# Side-chain substitutions in a minibinder against ribosomal protein bS20

The target is small ribosomal subunit protein bS20 from a Gammaproteobacteria bacterium.

Target sequence: MSSLSRPMANIQSAKKRSRQANSRNALKSSQRASIRTMIKSVEEAINQKDSSKAKDLFASAQKALDKLANKKVLPKNKVARQKSRLSNSIKKLG

Starting binder sequence: SDDDDARRARRIIRRARRRARRRLRRYRPENMSRADRRAAERRLDDKFDLIELLPGDGDGLAELRADLRDLLTGLRAAKRSGGDAAFFQ

In silico complex, binder last:
Amino acid sequence: MSSLSRPMANIQSAKKRSRQANSRNALKSSQRASIRTMIKSVEEAINQKDSSKAKDLFASAQKALDKLANKKVLPKNKVARQKSRLSNSIKKLG
Amino acid sequence: SDDDDARRARRIIRRARRRARRRLRRYRPENMSRADRRAAERRLDDKFDLIELLPGDGDGLAELRADLRDLLTGLRAAKRSGGDAAFFQ
């Protein structure tokens, strides 16, 4: 059976219902959660000092962050600050 | 209502940030420089800013509490390690 019916979908629905009440809000919540997970992966790679992995993961996170900033789902100034923080952390790895 | 849930979440995050900052101030290792403390404060604020910007999946309160536990663990680890690989670097 498709993995689309797995608990992840149920968790998103429950989270949405506890915070907001419609399908548009559930989509935005899922998009933010997905990017949050990407950023955690970048931070984990930085913590492990794995520069190559951190750069690859950051590229994906940056694209997703920029996409939502352009759609005005996320404030551009706050997105820019997070990108700068992560980029500098990766640069320090060498 | 959904508005009430949002207000409650904001209050929880505000209280958690205040509590974490208080823990950071009470955590006074003798070898922590002022620069290291300022860096720790910036990293703490960056983590809270990220949580506010991008809330986690599932139970948002559980995810927030886990992130706070990680921050506090990093604070303790930084004291032990001198801060290079830890939260303060």

All structures and outcomes described here are computed predictions, and none is an experimental measurement.

## The binder's tail and second helix

Candidate 1 carries Ala85Ile in the binder's tail, where alanine makes no lasting contact with the target. Predicted affinity turns out about the same, so the starting sequence remains the working design. The binding pose shifts, but isoleucine also finds no steady partner, which may explain why its added bulk brings nothing.

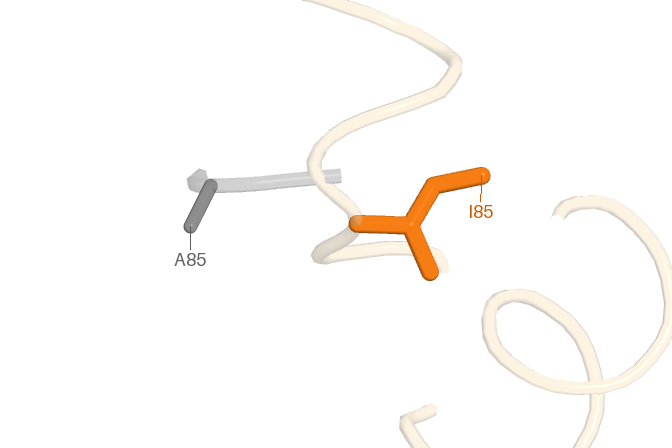
Ala85Ile is shown with the old binder laid onto the new pose, the old side chain gray and the new one orange; target residues, blue in close-ups, are too distant to be drawn. Dashes in these pictures mark polar contacts in a single prediction; the description keeps to bonds found in a majority of the models.

Candidate 2 makes Leu53Met in helix 2, where leucine rests against target Leu74 and Lys78. The variant is predicted to gain affinity and becomes the working design. Methionine contacts target Leu74 and Pro75, while binder Arg43 and Asp49 pick up contacts with target Arg85 and Lys78, respectively. A flexible, unbranched side chain may settle more easily into this largely nonpolar patch.

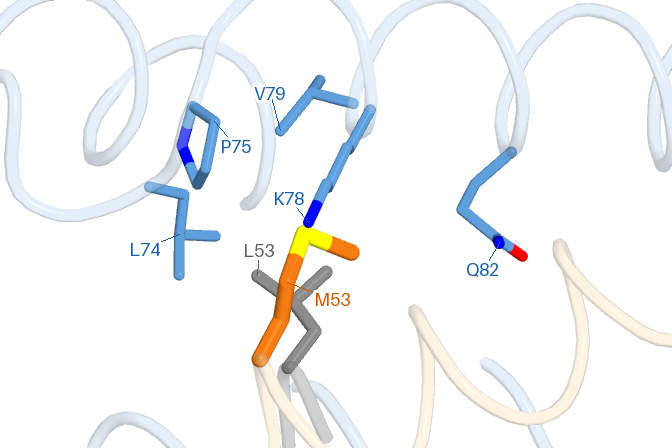
Leu53Met is shown with target Leu74, Pro75, Lys78, Val79 and Gln82.

Candidate 3 combines Arg43Ala, Met53Asp and Arg69Pro. In helix 2, Arg43 lies against the like-charged target Arg85 and Met53 against target Leu74 and Pro75; Arg69, in helix 3, has no steady partner. In the model, these substitutions render the binder far less sticky, and no reliable pose emerges. A carboxylate in a nonpolar patch and a proline within a helix are both plausible causes.

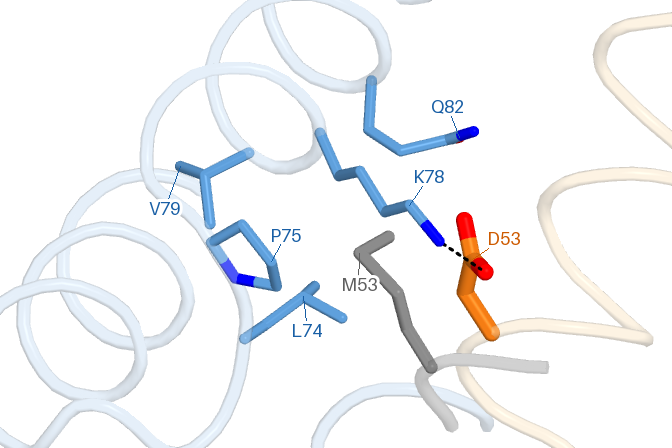
Met53Asp is shown with target Leu74, Pro75, Lys78, Val79 and Gln82.

Candidate 4 introduces Pro55Phe, Gly58Ala and Asp67Gln. Pro55, at the end of helix 2, touches target Arg32, Gly58 in the following loop has no stable contact, and Asp67 in helix 3 forms salt bridges with target Arg36 and Lys40. Predicted affinity comes out higher, and all three are carried forward. Gln67 hydrogen-bonds to target Arg36, whereas Phe55 and Ala58 hold no steady contact in this model. The pose shifts, bringing binder Met53 against target Val79 and Gln82, and binder Asp46 against target Arg85 as binder Arg43 leaves it. The reseating may account for the gain, which cannot be assigned to any one substitution.

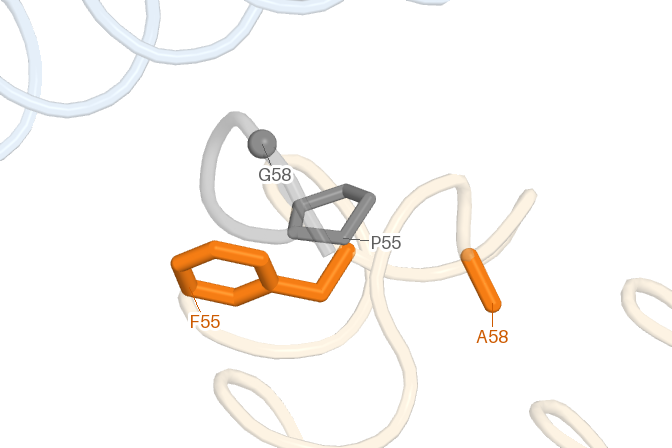
Pro55Phe and Gly58Ala are shown with the old binder laid onto the new pose and no target residue near enough to draw.

Candidate 5 pairs Leu54Phe with Gln89Phe. Leu54, in helix 2, nestles against target Arg32, Ile35 and Arg36, with a backbone hydrogen bond to Arg32, and Gln89 in the tail touches target Asn47. The variant is expected to lose much of its affinity and is not kept. The model cannot place it with confidence. An aromatic ring may be too bulky for the leucine's site, although the tail substitution could also contribute.

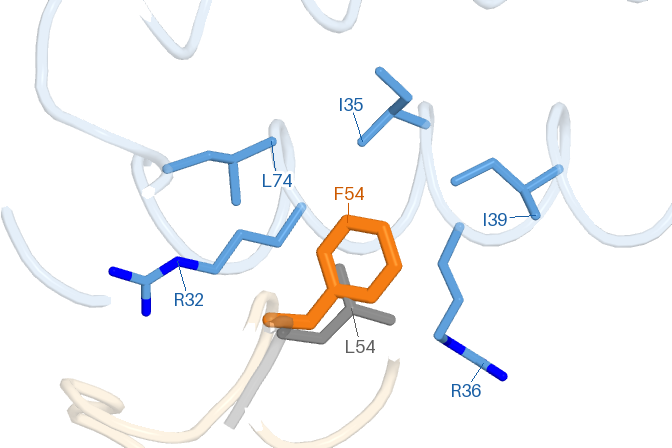
Leu54Phe is shown with target Arg32, Ile35, Arg36, Ile39 and Leu74.

Candidate 6 carries Leu50Val and Lys79Ile. Leu50, in helix 2, contacts target Ile39 and Gln82, while Lys79 in helix 3 has no lasting partner. The pair makes the binder stickier in the prediction and joins the working design. Val50 retains target Ile39, and Ile79 makes no steady contact. Binder Asp46 gains a salt bridge to target Arg85, while those from binder Asp49 to target Arg81 and binder Asp57 to target Arg32 disappear. The smaller valine may let the helix seat better, but its effect is not isolated.

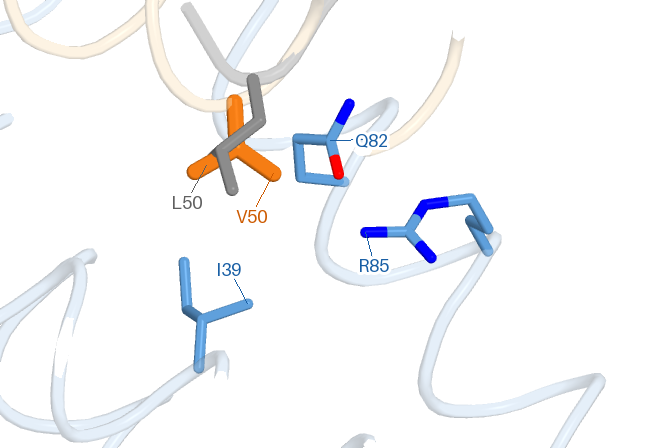
Leu50Val is shown with target Ile39, Gln82 and Arg85.

Candidate 7 combines Met53Asp with Ala58Ser. Met53 now sits among target Leu65, Lys78, Val79 and Gln82, and Ala58 grazes target Arg32. Computed affinity turns out far lower, with no dependable pose. Both candidates containing Asp53 behave this way, suggesting that the nearby target lysine cannot compensate for burying a charge, though neither tests aspartate alone.

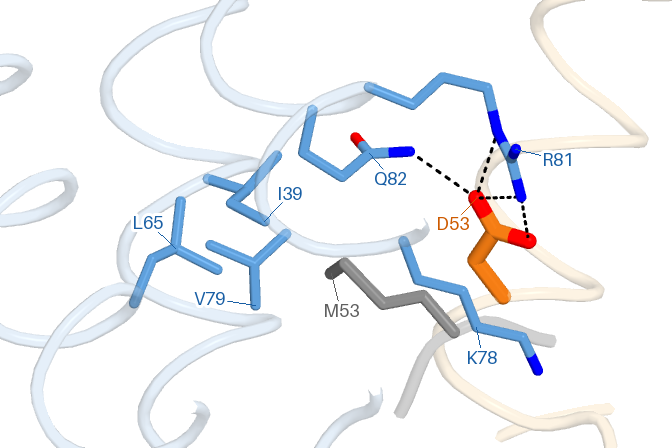
Met53Asp is shown with target Ile39, Leu65, Lys78, Val79, Arg81 and Gln82.

Candidate 8 makes Val50Leu and Leu54Lys. Val50 touches target Ile39, and Leu54 lies against target Arg32, Ile35, Arg36 and Leu74. This variant is predicted to lose affinity sharply, and its placement is uncertain. Earlier designs dock with Leu50, so suspicion falls more on Lys54, which would bring a positive charge to a nonpolar site flanked by arginines.

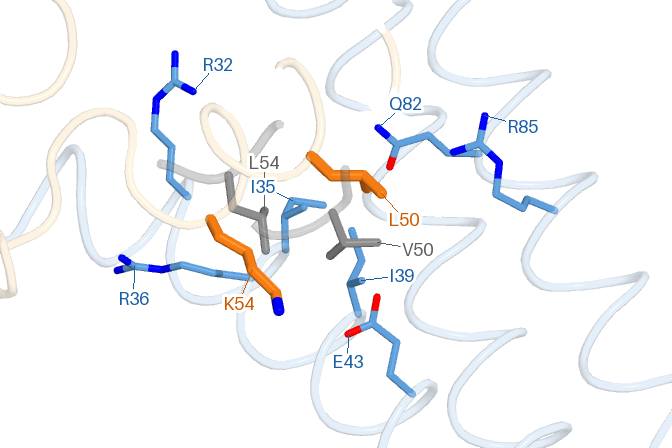
Leu54Lys and Val50Leu are shown with target Arg32, Ile35, Arg36, Ile39, Glu43, Gln82 and Arg85.

## Helix 3 and the neighboring face of helix 2

Candidate 9 introduces Ala66Arg and Thr73Arg at helix 3 positions that have no steady contact with the target. The modelled binder becomes stickier, and both substitutions enter the working design. Neither arginine engages the target steadily, although binder Val50 gains a contact with target Gln82. The contacts do not readily explain the improvement.

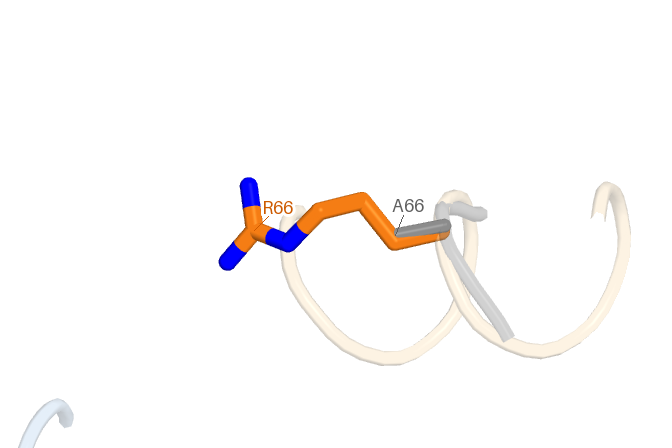
Ala66Arg is shown with no target residue close enough to draw.

Candidate 10 carries Met53Leu alone, replacing the methionine that contacts target Leu65, Lys78, Val79 and Gln82. Predicted affinity proves much lower, so methionine stays. Leucine touches target Leu74, Pro75, Lys78 and Val79 but misses Leu65 and Gln82. Salt bridges from binder Lys47 to target Glu43 and binder Glu52 to target Lys78 are also lost. With candidate 2, this suggests that the site rewards methionine's reach and flexibility as well as its nonpolar character.

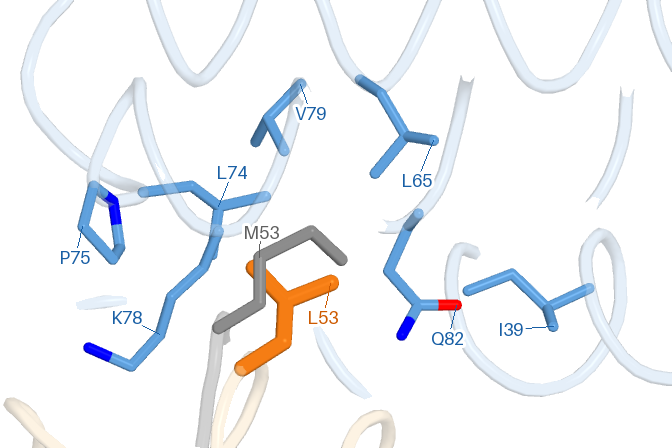
Met53Leu is shown with target Ile39, Leu65, Leu74, Pro75, Lys78, Val79 and Gln82.

Candidate 11 pairs Asp49Ser in helix 2 with Asp70Tyr in helix 3. Asp49 only brushes target Gln82, whereas Asp70 forms salt bridges with target Arg36 and Lys40. The variant is expected to bind far more weakly and is set aside. Ser49 hydrogen-bonds to target Gln82, but Tyr70 has no stable partner, and the bridge from binder Lys47 to target Glu43 disappears. The new hydrogen bond probably cannot replace the lost charge pairs.

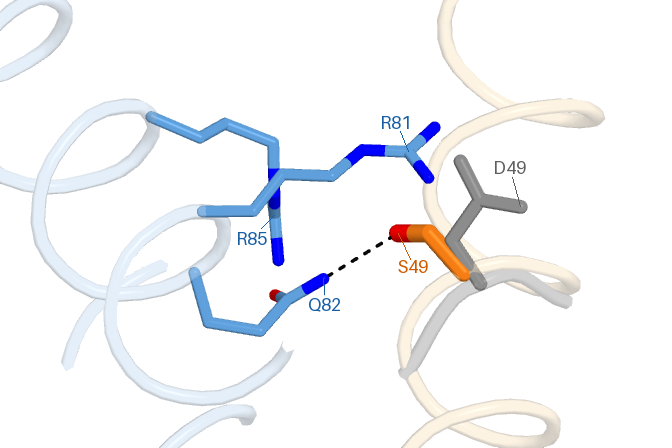
Asp49Ser is shown with target Arg81, Gln82 and Arg85.

Candidate 12 combines Leu54Phe, Phe55Trp and Gln89Arg. Leu54 occupies its site beside target Ile35 and Leu74, Phe55 now leans on target Arg32, and Gln89 hydrogen-bonds to target Asn47. Together they render the binder much less sticky in the model. Phe54 keeps the leucine's packing partners and adds target Ile39, but its backbone hydrogen bond is gone, and Trp55 and Arg89 make only glancing contacts. The pose shifts and binder Val50 leaves target Ile39, so the larger rings may be displacing the helix.

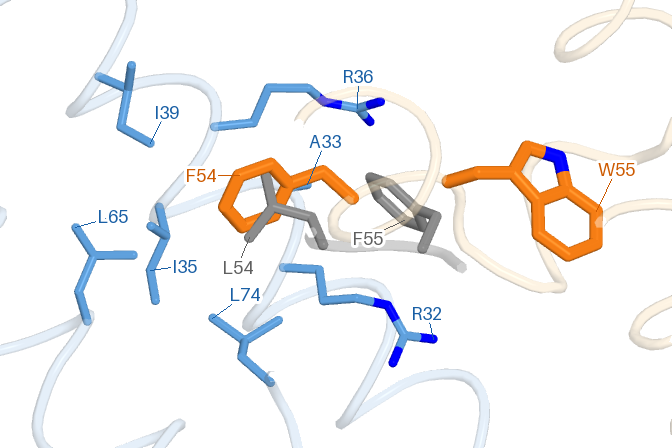
Leu54Phe and Phe55Trp are shown with target Arg32, Ala33, Ile35, Arg36, Ile39, Leu65 and Leu74.

Candidate 13 makes Val50Ile and Asp70Leu. Val50 rests on target Ile39 and Gln82, and Asp70 pairs with target Arg36 and Lys40. Computed affinity turns out lower, and the working design stands. Ile50 merely skims target Ile39, Glu43, Gln82 and Arg85, while Leu70 holds no steady contact. Looser packing, the missing salt bridges or both could be responsible.

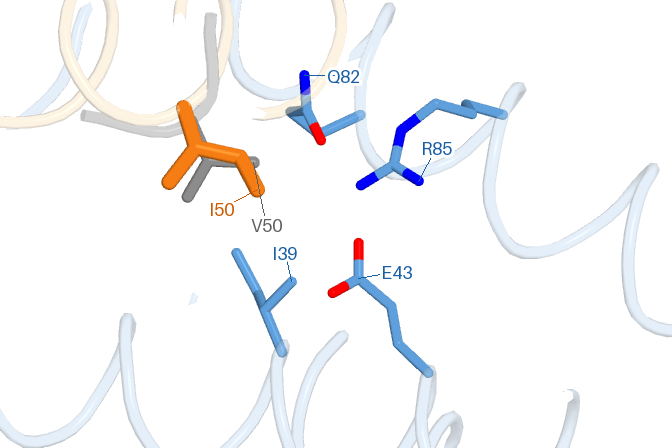
Val50Ile is shown with target Ile39, Glu43, Gln82 and Arg85.

## The target surface around Arg32, Arg36 and Leu65

Candidate 14 carries only Leu54Ala, at the residue that spans target Arg32, Ile35, Arg36 and Leu74. The variant is predicted to lose a great deal of affinity. Alanine retains only target Arg36 and loses the backbone hydrogen bond; the pose moves, and binder Met53 parts from target Leu65. This single substitution suggests that leucine both fills its own site and holds the neighboring methionine in place.

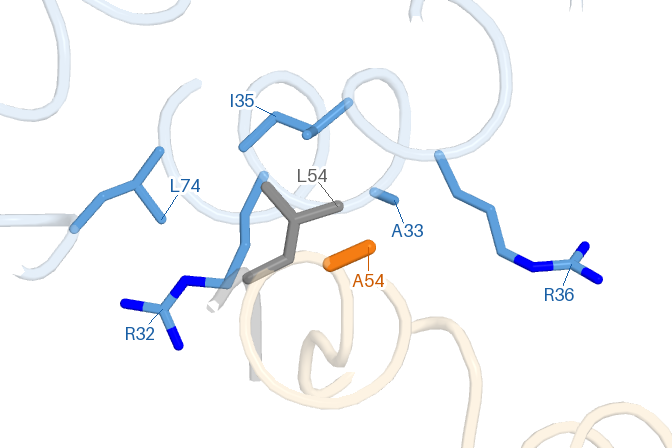
Leu54Ala is shown with target Arg32, Ala33, Ile35, Arg36 and Leu74.

Candidate 15 introduces Phe55Ser and Leu71Phe. Phe55 lies against target Arg32, and Leu71, in helix 3, lightly touches target Arg36. The pair leaves the modelled binder far less sticky. Neither new residue contacts the target steadily, and binder Val50 and Ile51 lose target Gln82 and Arg36, respectively. Serine cannot cover an arginine as a ring does, and extra bulk at position 71 may disturb the binder's own packing.

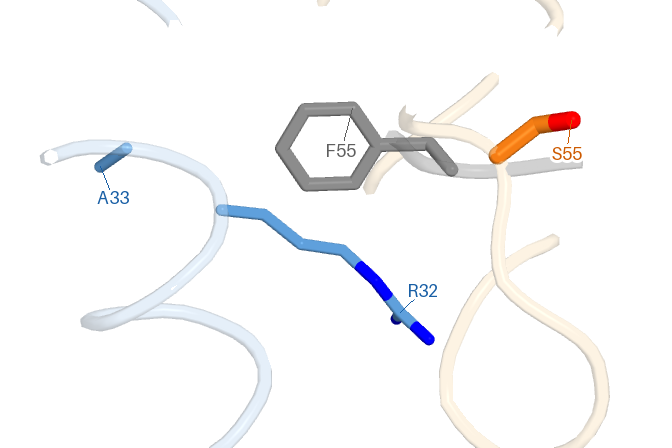
Phe55Ser is shown with target Arg32 and Ala33.

Candidate 16 combines Glu52Pro with Gln67Pro. Glu52, in helix 2, forms a salt bridge with target Lys78, and Gln67, in helix 3, lies against target Arg36 and hydrogen-bonds to it. Predicted affinity comes out far lower, without a trustworthy pose. Proline can supply neither polar interaction and, lacking a backbone amide hydrogen, probably distorts the helices.

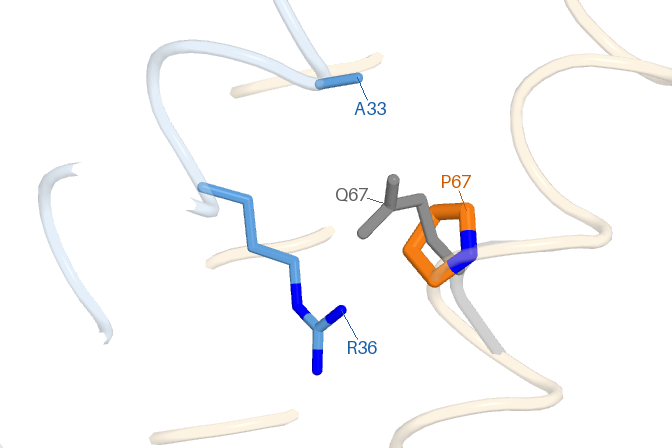
Gln67Pro is shown with target Ala33 and Arg36, the variant laid onto the earlier design's pose.

Candidate 17 carries Leu54Tyr, Gln67Leu and Ala86Leu. Leu54 fills the site between target Arg32 and Arg36, Gln67 hydrogen-bonds to that same Arg36, and Ala86 in the tail grazes target Glu44 and Asn47. The variant is expected to lose affinity heavily and cannot be placed reliably. Tyrosine may crowd the site, as suspected for phenylalanine, and the Leu67 side chain cannot hydrogen-bond, but the effects are not separable.

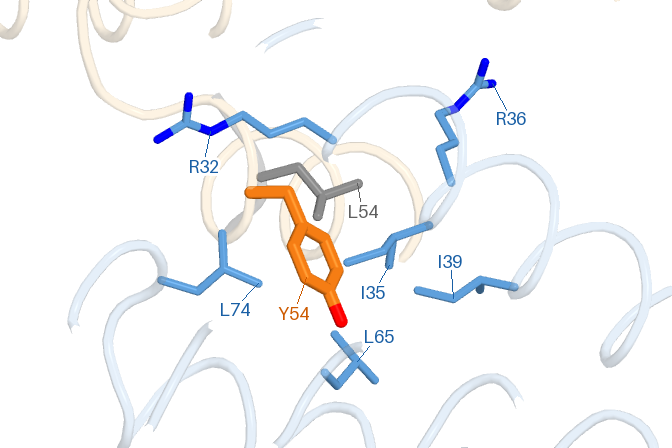
Leu54Tyr is shown with target Arg32, Ile35, Arg36, Ile39, Leu65 and Leu74, the variant laid onto the earlier design's pose.

Candidate 18 pairs Asp59Glu with Leu71Gly. Asp59, in the loop before helix 3, brushes target Asn25 and Ser29, and Leu71 has a marginal contact with target Arg36. In the prediction, the pair renders the binder much less sticky. Glu59 gains a salt bridge to target Lys28, but Gly71 has no steady partner, binder Glu63 leaves target Ala33, and binder Asp70 loses its bridges to target Arg36 and Lys40. Glycine may loosen helix 3 enough to outweigh the new charge pair.

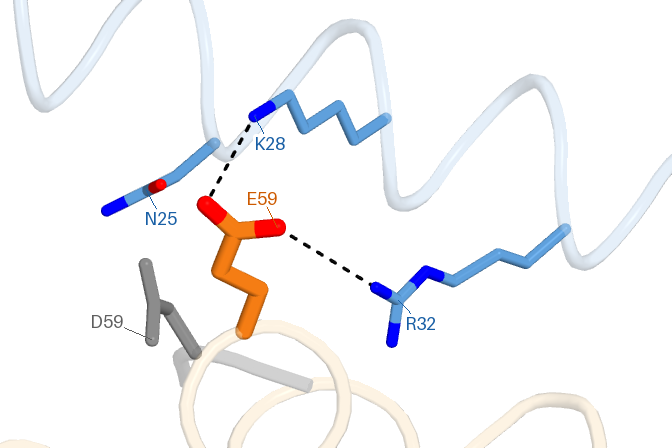
Asp59Glu is shown with target Asn25, Lys28 and Arg32.

Candidate 19 makes Met53Arg alone, at the residue seated among target Leu65, Lys78, Val79 and Gln82. Computed affinity turns out far lower, and no credible pose is found. Arginine is long and flexible like methionine, but its charged tip probably suits neither the nonpolar residues nor the adjacent target Lys78.

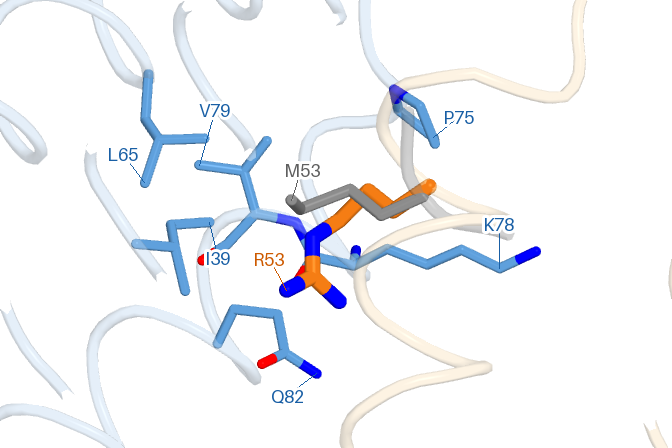
Met53Arg is shown with target Ile39, Leu65, Pro75, Lys78, Val79 and Gln82, the variant laid onto the earlier design's pose.

## The complex and the target's preferences

The best design overall is candidate 9, which carries Leu50Val, Leu53Met, Pro55Phe, Gly58Ala, Ala66Arg, Asp67Gln, Thr73Arg and Lys79Ile. It is predicted to bind far better than the starting design, and its interface is modelled with confidence.

Final binder sequence: SDDDDARRARRIIRRARRRARRRLRRYRPENMSRADRRAAERRLDDKFDVIEMLFGDADGLAELRRQLRDLLRGLRAAIRSGGDAAFFQ

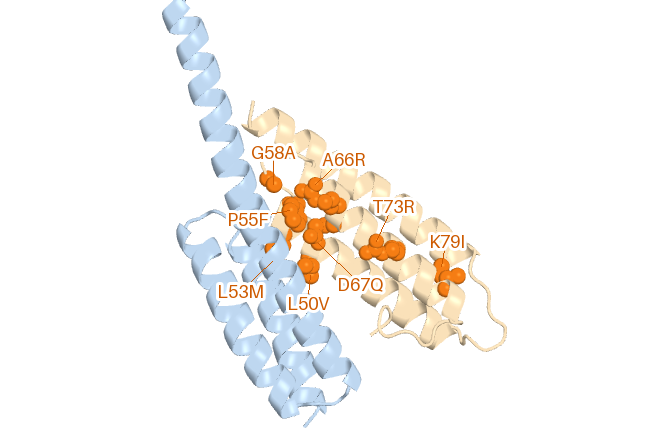
The whole final complex is shown with the target pale blue, the binder pale orange and the side chains that differ from the start as orange spheres.

The predictions favor a closely fitted nonpolar core on the binder's helix 2. The clearest evidence supports methionine at position 53, reaching target Leu65 and Val79, and leucine at position 54, against target Ile35 and Leu74. Valine at position 50, on target Ile39, and phenylalanine at position 55, on target Arg32, also appear suitable, although they are tested only alongside other substitutions.

Around this core, the models favor polar partners for the target's charged residues. Binder Asp70 pairs with target Arg36 and Lys40, binder Gln67 with target Arg36, binder Glu52 with target Lys78, and binder Lys47 with target Glu43. None of these is tested in isolation, and a new salt bridge or hydrogen bond does not by itself ensure higher predicted affinity.

The predictions disfavor charge at position 53 or 54, leucine in place of Met53, and alanine in place of Leu54. With less certainty, they also argue against aromatic rings at position 54, removing the carboxylate at position 70, replacing Leu71 with glycine or phenylalanine, and introducing proline within the contacting helices.